A surface that mixes charged and oily groups poses a chemical problem: a binder must cover the nonpolar parts without stranding the charges beside them. The target here, a CDI immunity protein domain-containing protein from Pasteurella, offers such a site, with acidic helix and loop residues near a basic loop and partly hydrophobic strands. The binder is a nanobody of 121 residues. Every structure and effect on binding described here is a model's plausible estimate, and none has been measured.

Target sequence: MKYLYELKNNFENKKAFDLYYALKEILKEKRMSFNEIIFEFSQGLSVISGAYTILLDEDWDTPSDYGTVEIYIGETSTILDIETYVLLVESVCENYLNYHPEDKERIDKYIDKINERYAEFFDK

Starting nanobody: EVQLVESGGGTVQPGGSLRLSCEVSGTIRRIFFMGWDRQAPGKQRELVATINTFGTTNYADSVKGRFAISRDKDKNTVYLEMNNLKPEDTAVYYCDVYVLLRGRRLPDHSWGQGTQVTVSS

Co-folded model of the target and the binder:
């Protein structure tokens, strides 16, 4: 998981500690691969393992009310703006592809879907 | 709410086979993982096997090559095929799911009542 560990400072600089930590712990449990996690993100679906939840819009009762990414560690939550979430996920995907270039077509398609899905949250 | 109904436990001789099943029902919006834990008397609960929505499986080292997890997504049912059973496999086996219920914001971990597996000569 060097592709994630190398970006720890990027997450910290964006005040996205809990996203970094949740991704790290979910990947360490090996219940989901990186590709599977990014596929779920591209569908707006939450990713969970153990006490960690990255809660996304399709898993809300009313997805149209979705306005932020919520990261749960147990009962404790933090809130991350969607723009920062998207940019950090793109950064991890880019670094992942440096180590796993065989996944490029798949990951690029997922990134395109992520950007399309959350386009309305970016400033103009 | 969620209900888990386990079946298939029993007593077998070493080298024998059993097939556990767990049917998951309730007000389910999404199932994230299905799997099996076990707990032997006087020991800590341990993860045996999991399967995700992609069909990706994960096994404890002690059961690799002997146990096989599978699911029937049409019935929300998970199975554990246990082959070449050993006395150290004796435990209560628990169905273990992560599920998001309708009307809930967070998924939650749920376990069944357990089914006894005994391997003795």
């Amino acid at each position: 998981m060097k592709y994630l560990y190398e970006l720890k400072n990027n997450f910290e600089n964006k005040k996205a500690f809990d996203l970094y930590y949740a991704l790290k712990e979910i990947l360490k449990e090996k219940r989901m691969s990186f590709n599977e996690i990014i596929f779920e993100f591209s569908q707006g679906l939450s990713v969970i393992s153990g006490a960690y939840t990255i809660l996304l819009d399709e898993d809300w009762d009313t997805p149209s009310d979705y306005g932020t990414v919520e990261i749960y560690i147990g009962e404790t939550s933090t809130i991350l703006d969607i723009e920062t979430y998207v940019l950090l996920v793109e950064s991890v995907c880019e670094n992942y592809l440096n180590y796993h270039p065989e996944d490029k077509e798949r990951i690029d398609k997922y990134i395109d879907k992520i950007n399309e899905r959350y386009a309305e949250f970016f400033d103009k | 709410e969620v209900q888990l109904v386990e079946s298939g436990g029993g007593t077998v001789q070493p080298g024998g086979s059993l097939r556990l099943s767990c049917e998951v029902s309730g007000t389910i919006r999404r199932i994230f993982f299905m799997g099996w834990d076990r707990q032997a008397p006087g020991k800590q609960r341990e993860l045996v096997a999991t399967i995700n929505t992609f069909g990706t499986t994960n096994y404890a080292d002690s059961v690799k090559g002997r146990f096989a997890i599978s699911r029937d997504k049409d019935k929300n049912t998970v199975y554990l095929e246990m082959n070449n059973l050993k006395p150290e496999d004796t435990a209560v086996y628990y169905c273990d799911v992560y599920v998001l219920l309708r009307g809930r914001r967070l998924p939650d971990h749920s376990w069944g009542q357990g089914t006894q597996v005994t391997v003795s000569s």

Residues are numbered sequentially along each chain, not by an antibody scheme. Each candidate makes one substitution in the nanobody and is compared with the parent, the best design up to that point.

The first candidate is F33M, in CDR1, where Phe33 rests against the target's Arg31, Met32 and Ile48. The substitution is predicted to be very harmful. The model cannot place the complex with confidence, so new contacts are unknown. Methionine is also hydrophobic, but a flexible chain probably cannot stand in for a broad, rigid ring.

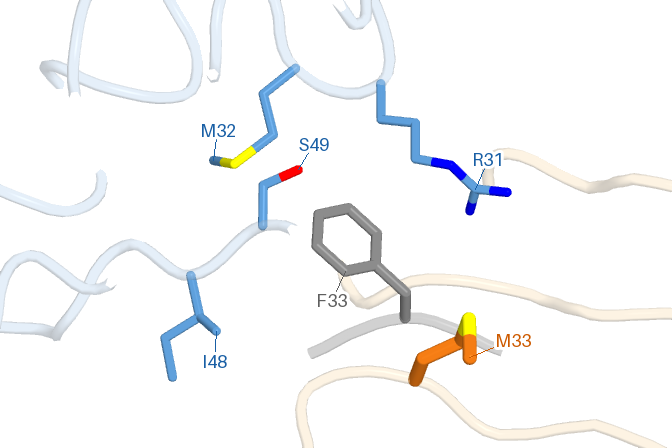
F33M beside Arg31, Met32 and Ile48, with the old side chain in gray, the new one in orange and target residues in blue. Only one of the repeated predictions is pictured each time, with dashes for its possible hydrogen bonds; the discussion ignores those that don't recur across predictions.

In CDR3, L106Q replaces a leucine that lies against the target's Tyr72. The prediction is that this is harmful, and no reliable binding geometry emerges. A polar amide may be a poorer partner for the tyrosine ring than leucine's branched hydrocarbon.

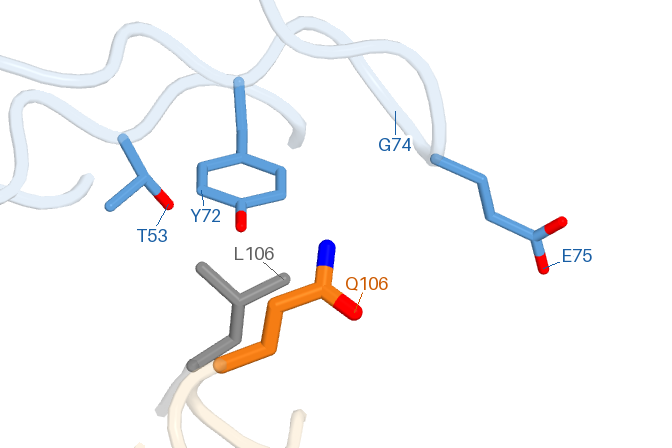
L106Q with target residues Thr53 and Tyr72.

F54W enlarges a CDR2 ring that sits on a target helix, touching Glu36, Phe39 and Glu40. It is predicted to be severely harmful. The model leaves the binder's position uncertain, but one reasonable inference is that the space suits a phenyl ring and cannot take an indole.

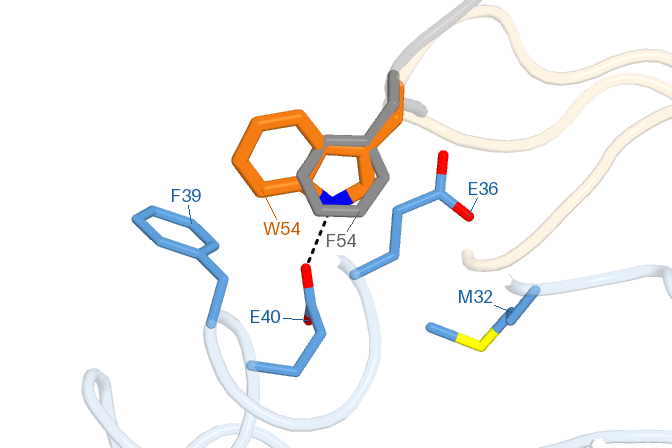
F54W with target residues Glu36, Phe39 and Glu40.

Leu100, in CDR3, leans on the target's Asp59, and the next candidate is L100W. This is predicted to be harmful. Without a dependable structure the cause is unclear, though the larger side chain might crowd the loop that carries Asp59.

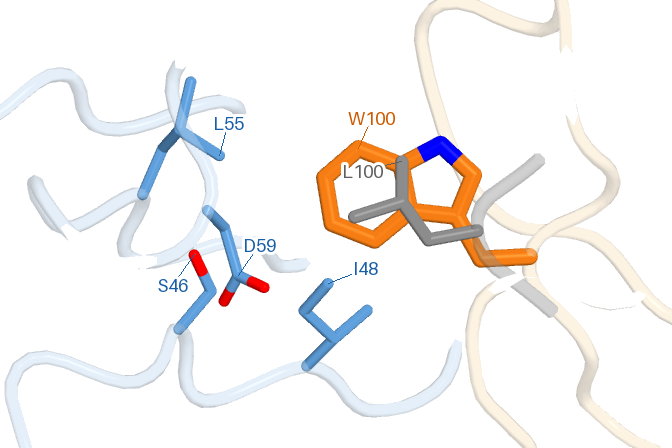
L100W with target residues Ile48, Leu55 and Asp59.

Y98T shortens a CDR3 residue that touches the target's Ile48 and Gly50 and hydrogen-bonds to the Gly50 backbone. The substitution is predicted to be very helpful, and this candidate becomes the parent. Thr98 keeps the Ile48 contact and gives up Gly50, while the binder's Thr50 now meets the target's Arg31. Perhaps the bulky tyrosine keeps the surfaces from settling together. A hydrogen bond is not always worth the side chain that supplies it.

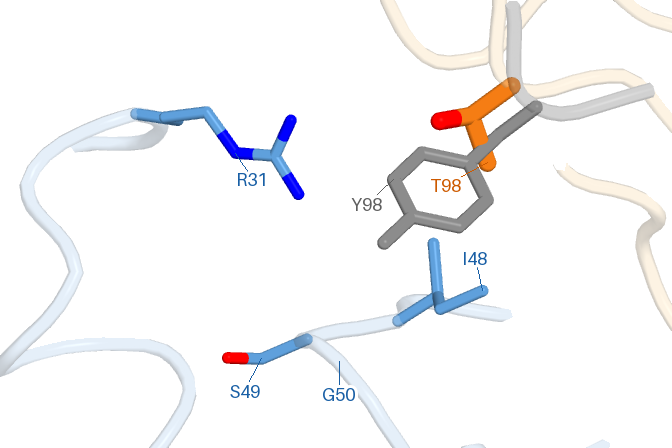
Y98T with target residues Arg31, Ile48 and Gly50.

L106Q is now tried on the Thr98 parent, where Leu106 touches both Thr53 and Tyr72 of the target. Again it is predicted to be harmful. Gln106 stays against Tyr72 and hydrogen-bonds to the Gly74 backbone, but leaves Thr53. The new bond apparently does not repay the lost nonpolar packing.

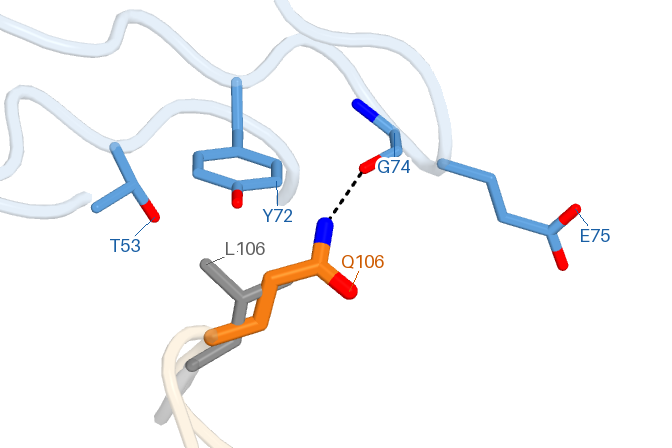
L106Q with target residues Thr53, Tyr72 and Gly74.

N52T alters a CDR2 asparagine that hydrogen-bonds to both the target's Arg31 backbone and Glu36. The model predicts a strongly harmful effect and finds no trustworthy arrangement of the two proteins. Threonine is polar too, but its shorter side chain probably cannot bridge both partners as the amide does.

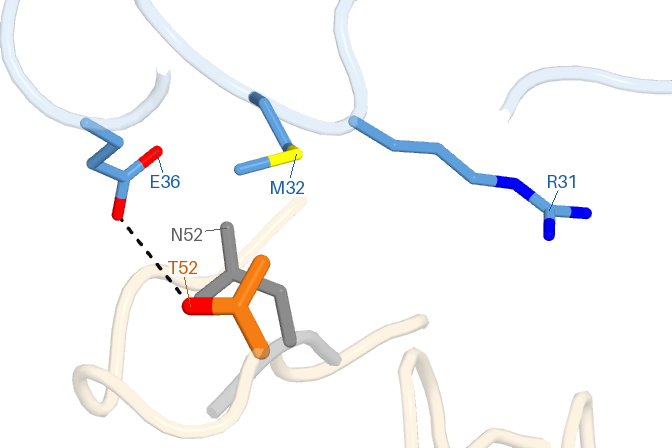
N52T with target residues Arg31 and Glu36.

Also in CDR2, N58L replaces an asparagine that only grazes the target's Glu29 and Lys30. This is predicted to be helpful, so the parent now carries both Y98T and N58L. Leu58 settles against Lys30. A lysine has a hydrocarbon stem beneath its charge, and leucine probably exploits that nonpolar surface.

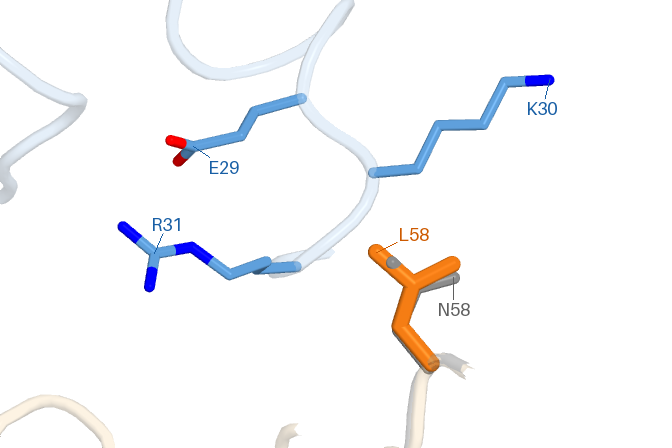
N58L with target residues Glu29 and Lys30.

L106M puts an unbranched hydrophobic chain in place of the leucine that spans the target's Thr53 and Tyr72. The change is predicted to be harmful. Met106 touches Tyr72 and Glu75, leaving Thr53 to the binder's Pro107, and the binder's Arg105 loses its hydrogen bond to Tyr72. Glutamine and methionine both slip off Thr53, which suggests that leucine's branched shape matters as well as its hydrophobicity.

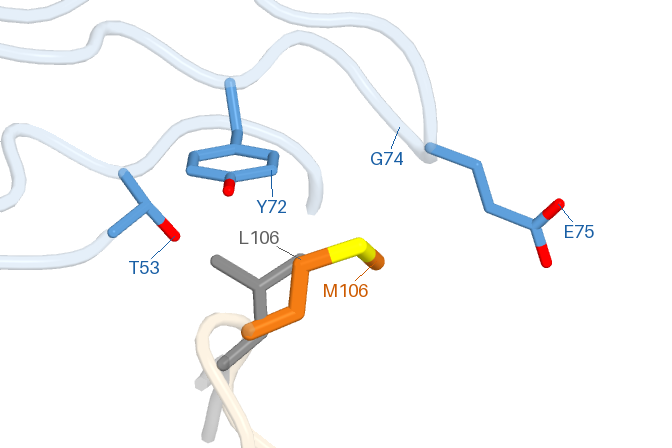
L106M with target residues Thr53, Tyr72 and Glu75.

F54K puts a positive charge where the phenyl ring meets the target's Glu36, Phe39 and Glu40. A very harmful effect is predicted. Lys54 touches Glu36 and Phe39 but forms no salt bridge. In CDR1, Arg29 loses its bonds to the target's Trp60 backbone and Asp61, and Arg30 loses its packing against Asp59. Taken with the tryptophan result, this suggests a site that selects for phenylalanine's size and shape, despite the surrounding acids.

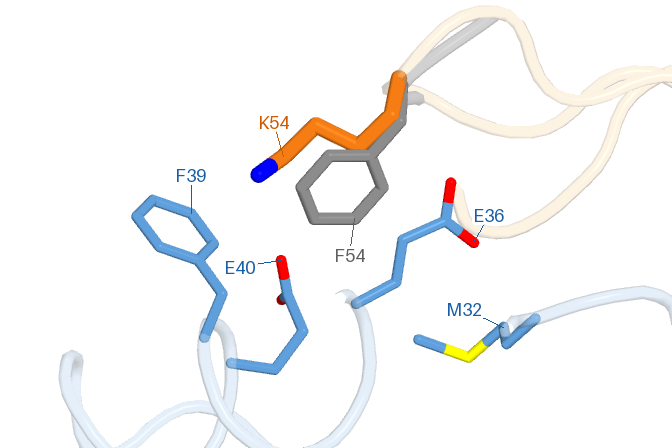
F54K with target residues Glu36, Phe39 and Glu40.

The binder's Arg29 hydrogen-bonds to the backbone of the target's Glu58, Asp59 and Trp60 and forms a salt bridge with Asp61. Its substitution, R29K, is predicted to be harmless but no improvement, so the parent stands. Lys29 loses the Glu58 bond, keeps the others and lies against Asp59. A long, positively charged side chain seems sufficient here.

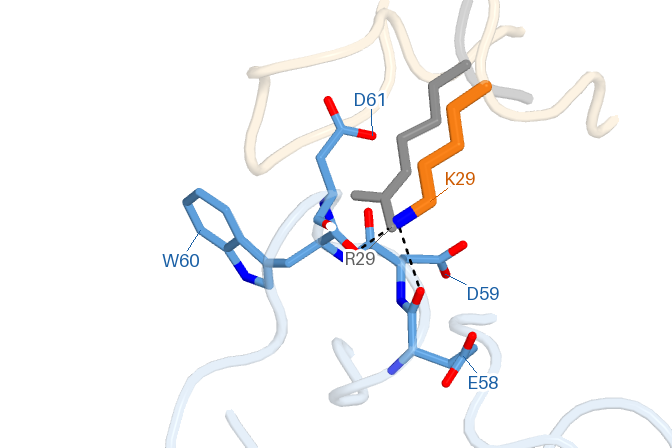
R29K with target residues Glu58, Asp59, Trp60 and Asp61.

R104E reverses the charge of a CDR3 residue that has no persistent contact with the target. It too is predicted to be harmless, with no gain, and is not carried forward. Glu104 is equally detached, which probably explains why its charge matters so little.

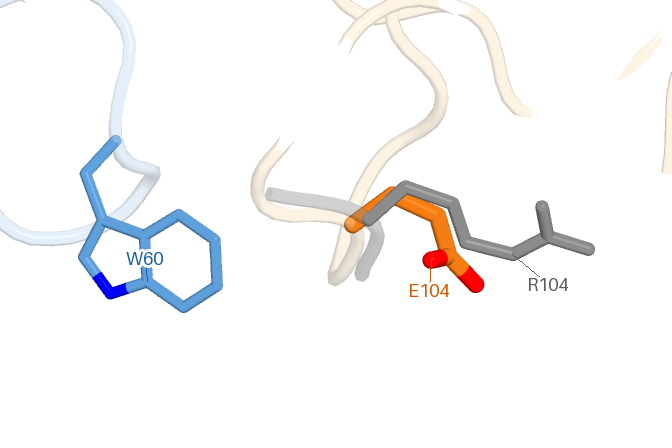
R104E with target residue Trp60.

F33I tries a branched aliphatic side chain where the parent's ring covers the target's Arg31 and Met32. The substitution is predicted to be highly harmful. Ile33 retains only Arg31, and three other contacts disappear: binder Thr50 with Arg31, binder Arg105 with Tyr72, and binder Leu106 with Thr53. Since methionine also fares badly, the flat ring may help seat the whole interface.

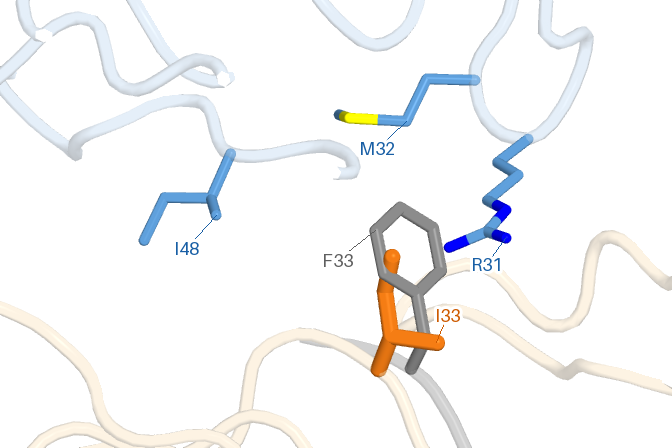
F33I with target residues Arg31 and Met32.

R30L removes a CDR1 arginine that forms salt bridges with the target's Glu40 and Asp59, lies against Leu45 and Asp59, and hydrogen-bonds to the Ser46 backbone. This is predicted to be very harmful. Leu30 merely brushes Asp59, while the binder's Thr98 leaves Ile48 and its Arg105 loses the bond to Tyr72. Leucine has neither charge nor side-chain hydrogen-bond donors, so it probably leaves the two acids without a partner.

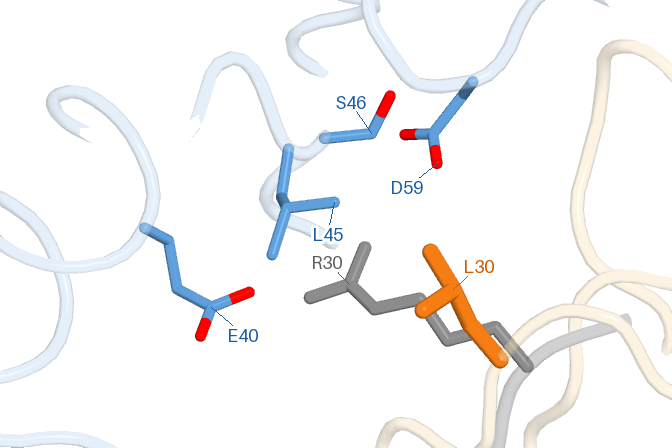
R30L with target residues Glu40, Leu45, Ser46 and Asp59.

In CDR3, P107L replaces a proline resting on the target's Ile48. The model predicts this to be harmful. Leu107 still touches Ile48, but the binder's Arg105 no longer hydrogen-bonds to Tyr72. Proline restricts the backbone and may hold the loop in a shape that serves its neighbors.

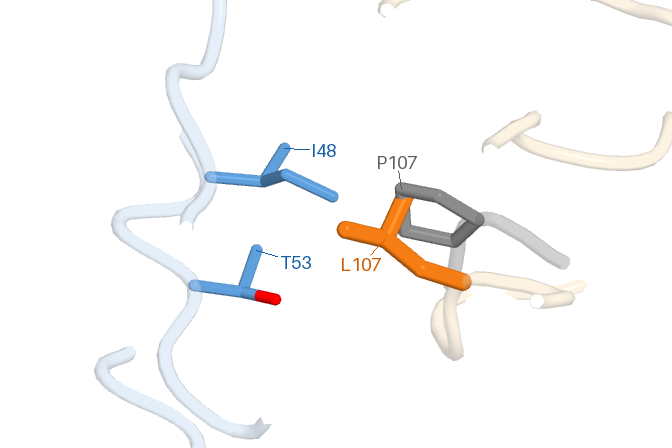
P107L with target residues Ile48 and Thr53.

N52P places a proline at the asparagine linking the target's Arg31 backbone and Glu36. It is predicted to be severely harmful, and the modelled complex is too uncertain to interpret. Proline cannot donate a hydrogen bond and may distort CDR2. Like threonine, it lacks the amide that this position appears to need.

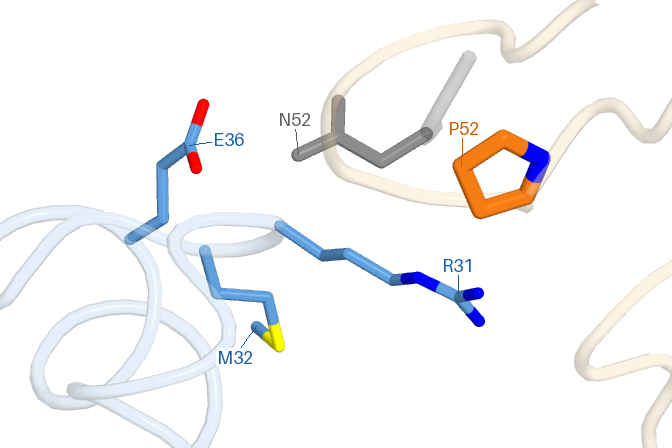
N52P with target residues Arg31 and Glu36.

The best design overall carries Y98T and N58L. It is predicted to bind far better than the starting nanobody, and its interface is modelled with confidence.

Final nanobody: EVQLVESGGGTVQPGGSLRLSCEVSGTIRRIFFMGWDRQAPGKQRELVATINTFGTTLYADSVKGRFAISRDKDKNTVYLEMNNLKPEDTAVYYCDVTVLLRGRRLPDHSWGQGTQVTVSS

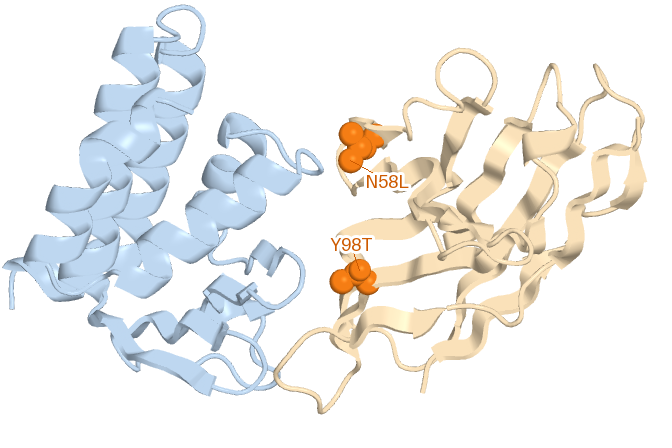
The final complex, with the target in pale blue, the binder in pale orange and the side chains that differ from the start as orange spheres.

Against this target, the predictions favor positive charge where it pairs directly with the acids: binder Arg30 between Glu40 and Asp59, and arginine or lysine at position 29 beside Asp61. They favor phenylalanine at binder position 33, over Arg31 and Met32, and at 54, against the Phe39 helix, with Asn52 bridging the Arg31 backbone and Glu36. In CDR3 they favor a small threonine at 98 and proline at 107, both on the target's Ile48, with leucine at 100 against Asp59 and at 106 across Thr53 and Tyr72. The binder's Arg105 also reaches Glu70 and Tyr72, though it is never varied. Leucine at 58 suits the target's Lys30, while position 104 tolerates either charge.

The predictions argue against large aromatic side chains at 98 and 100, loss of the charge at 30, and replacement of Phe33, Asn52, Phe54, Leu106 or Pro107, even by residues that look chemically similar.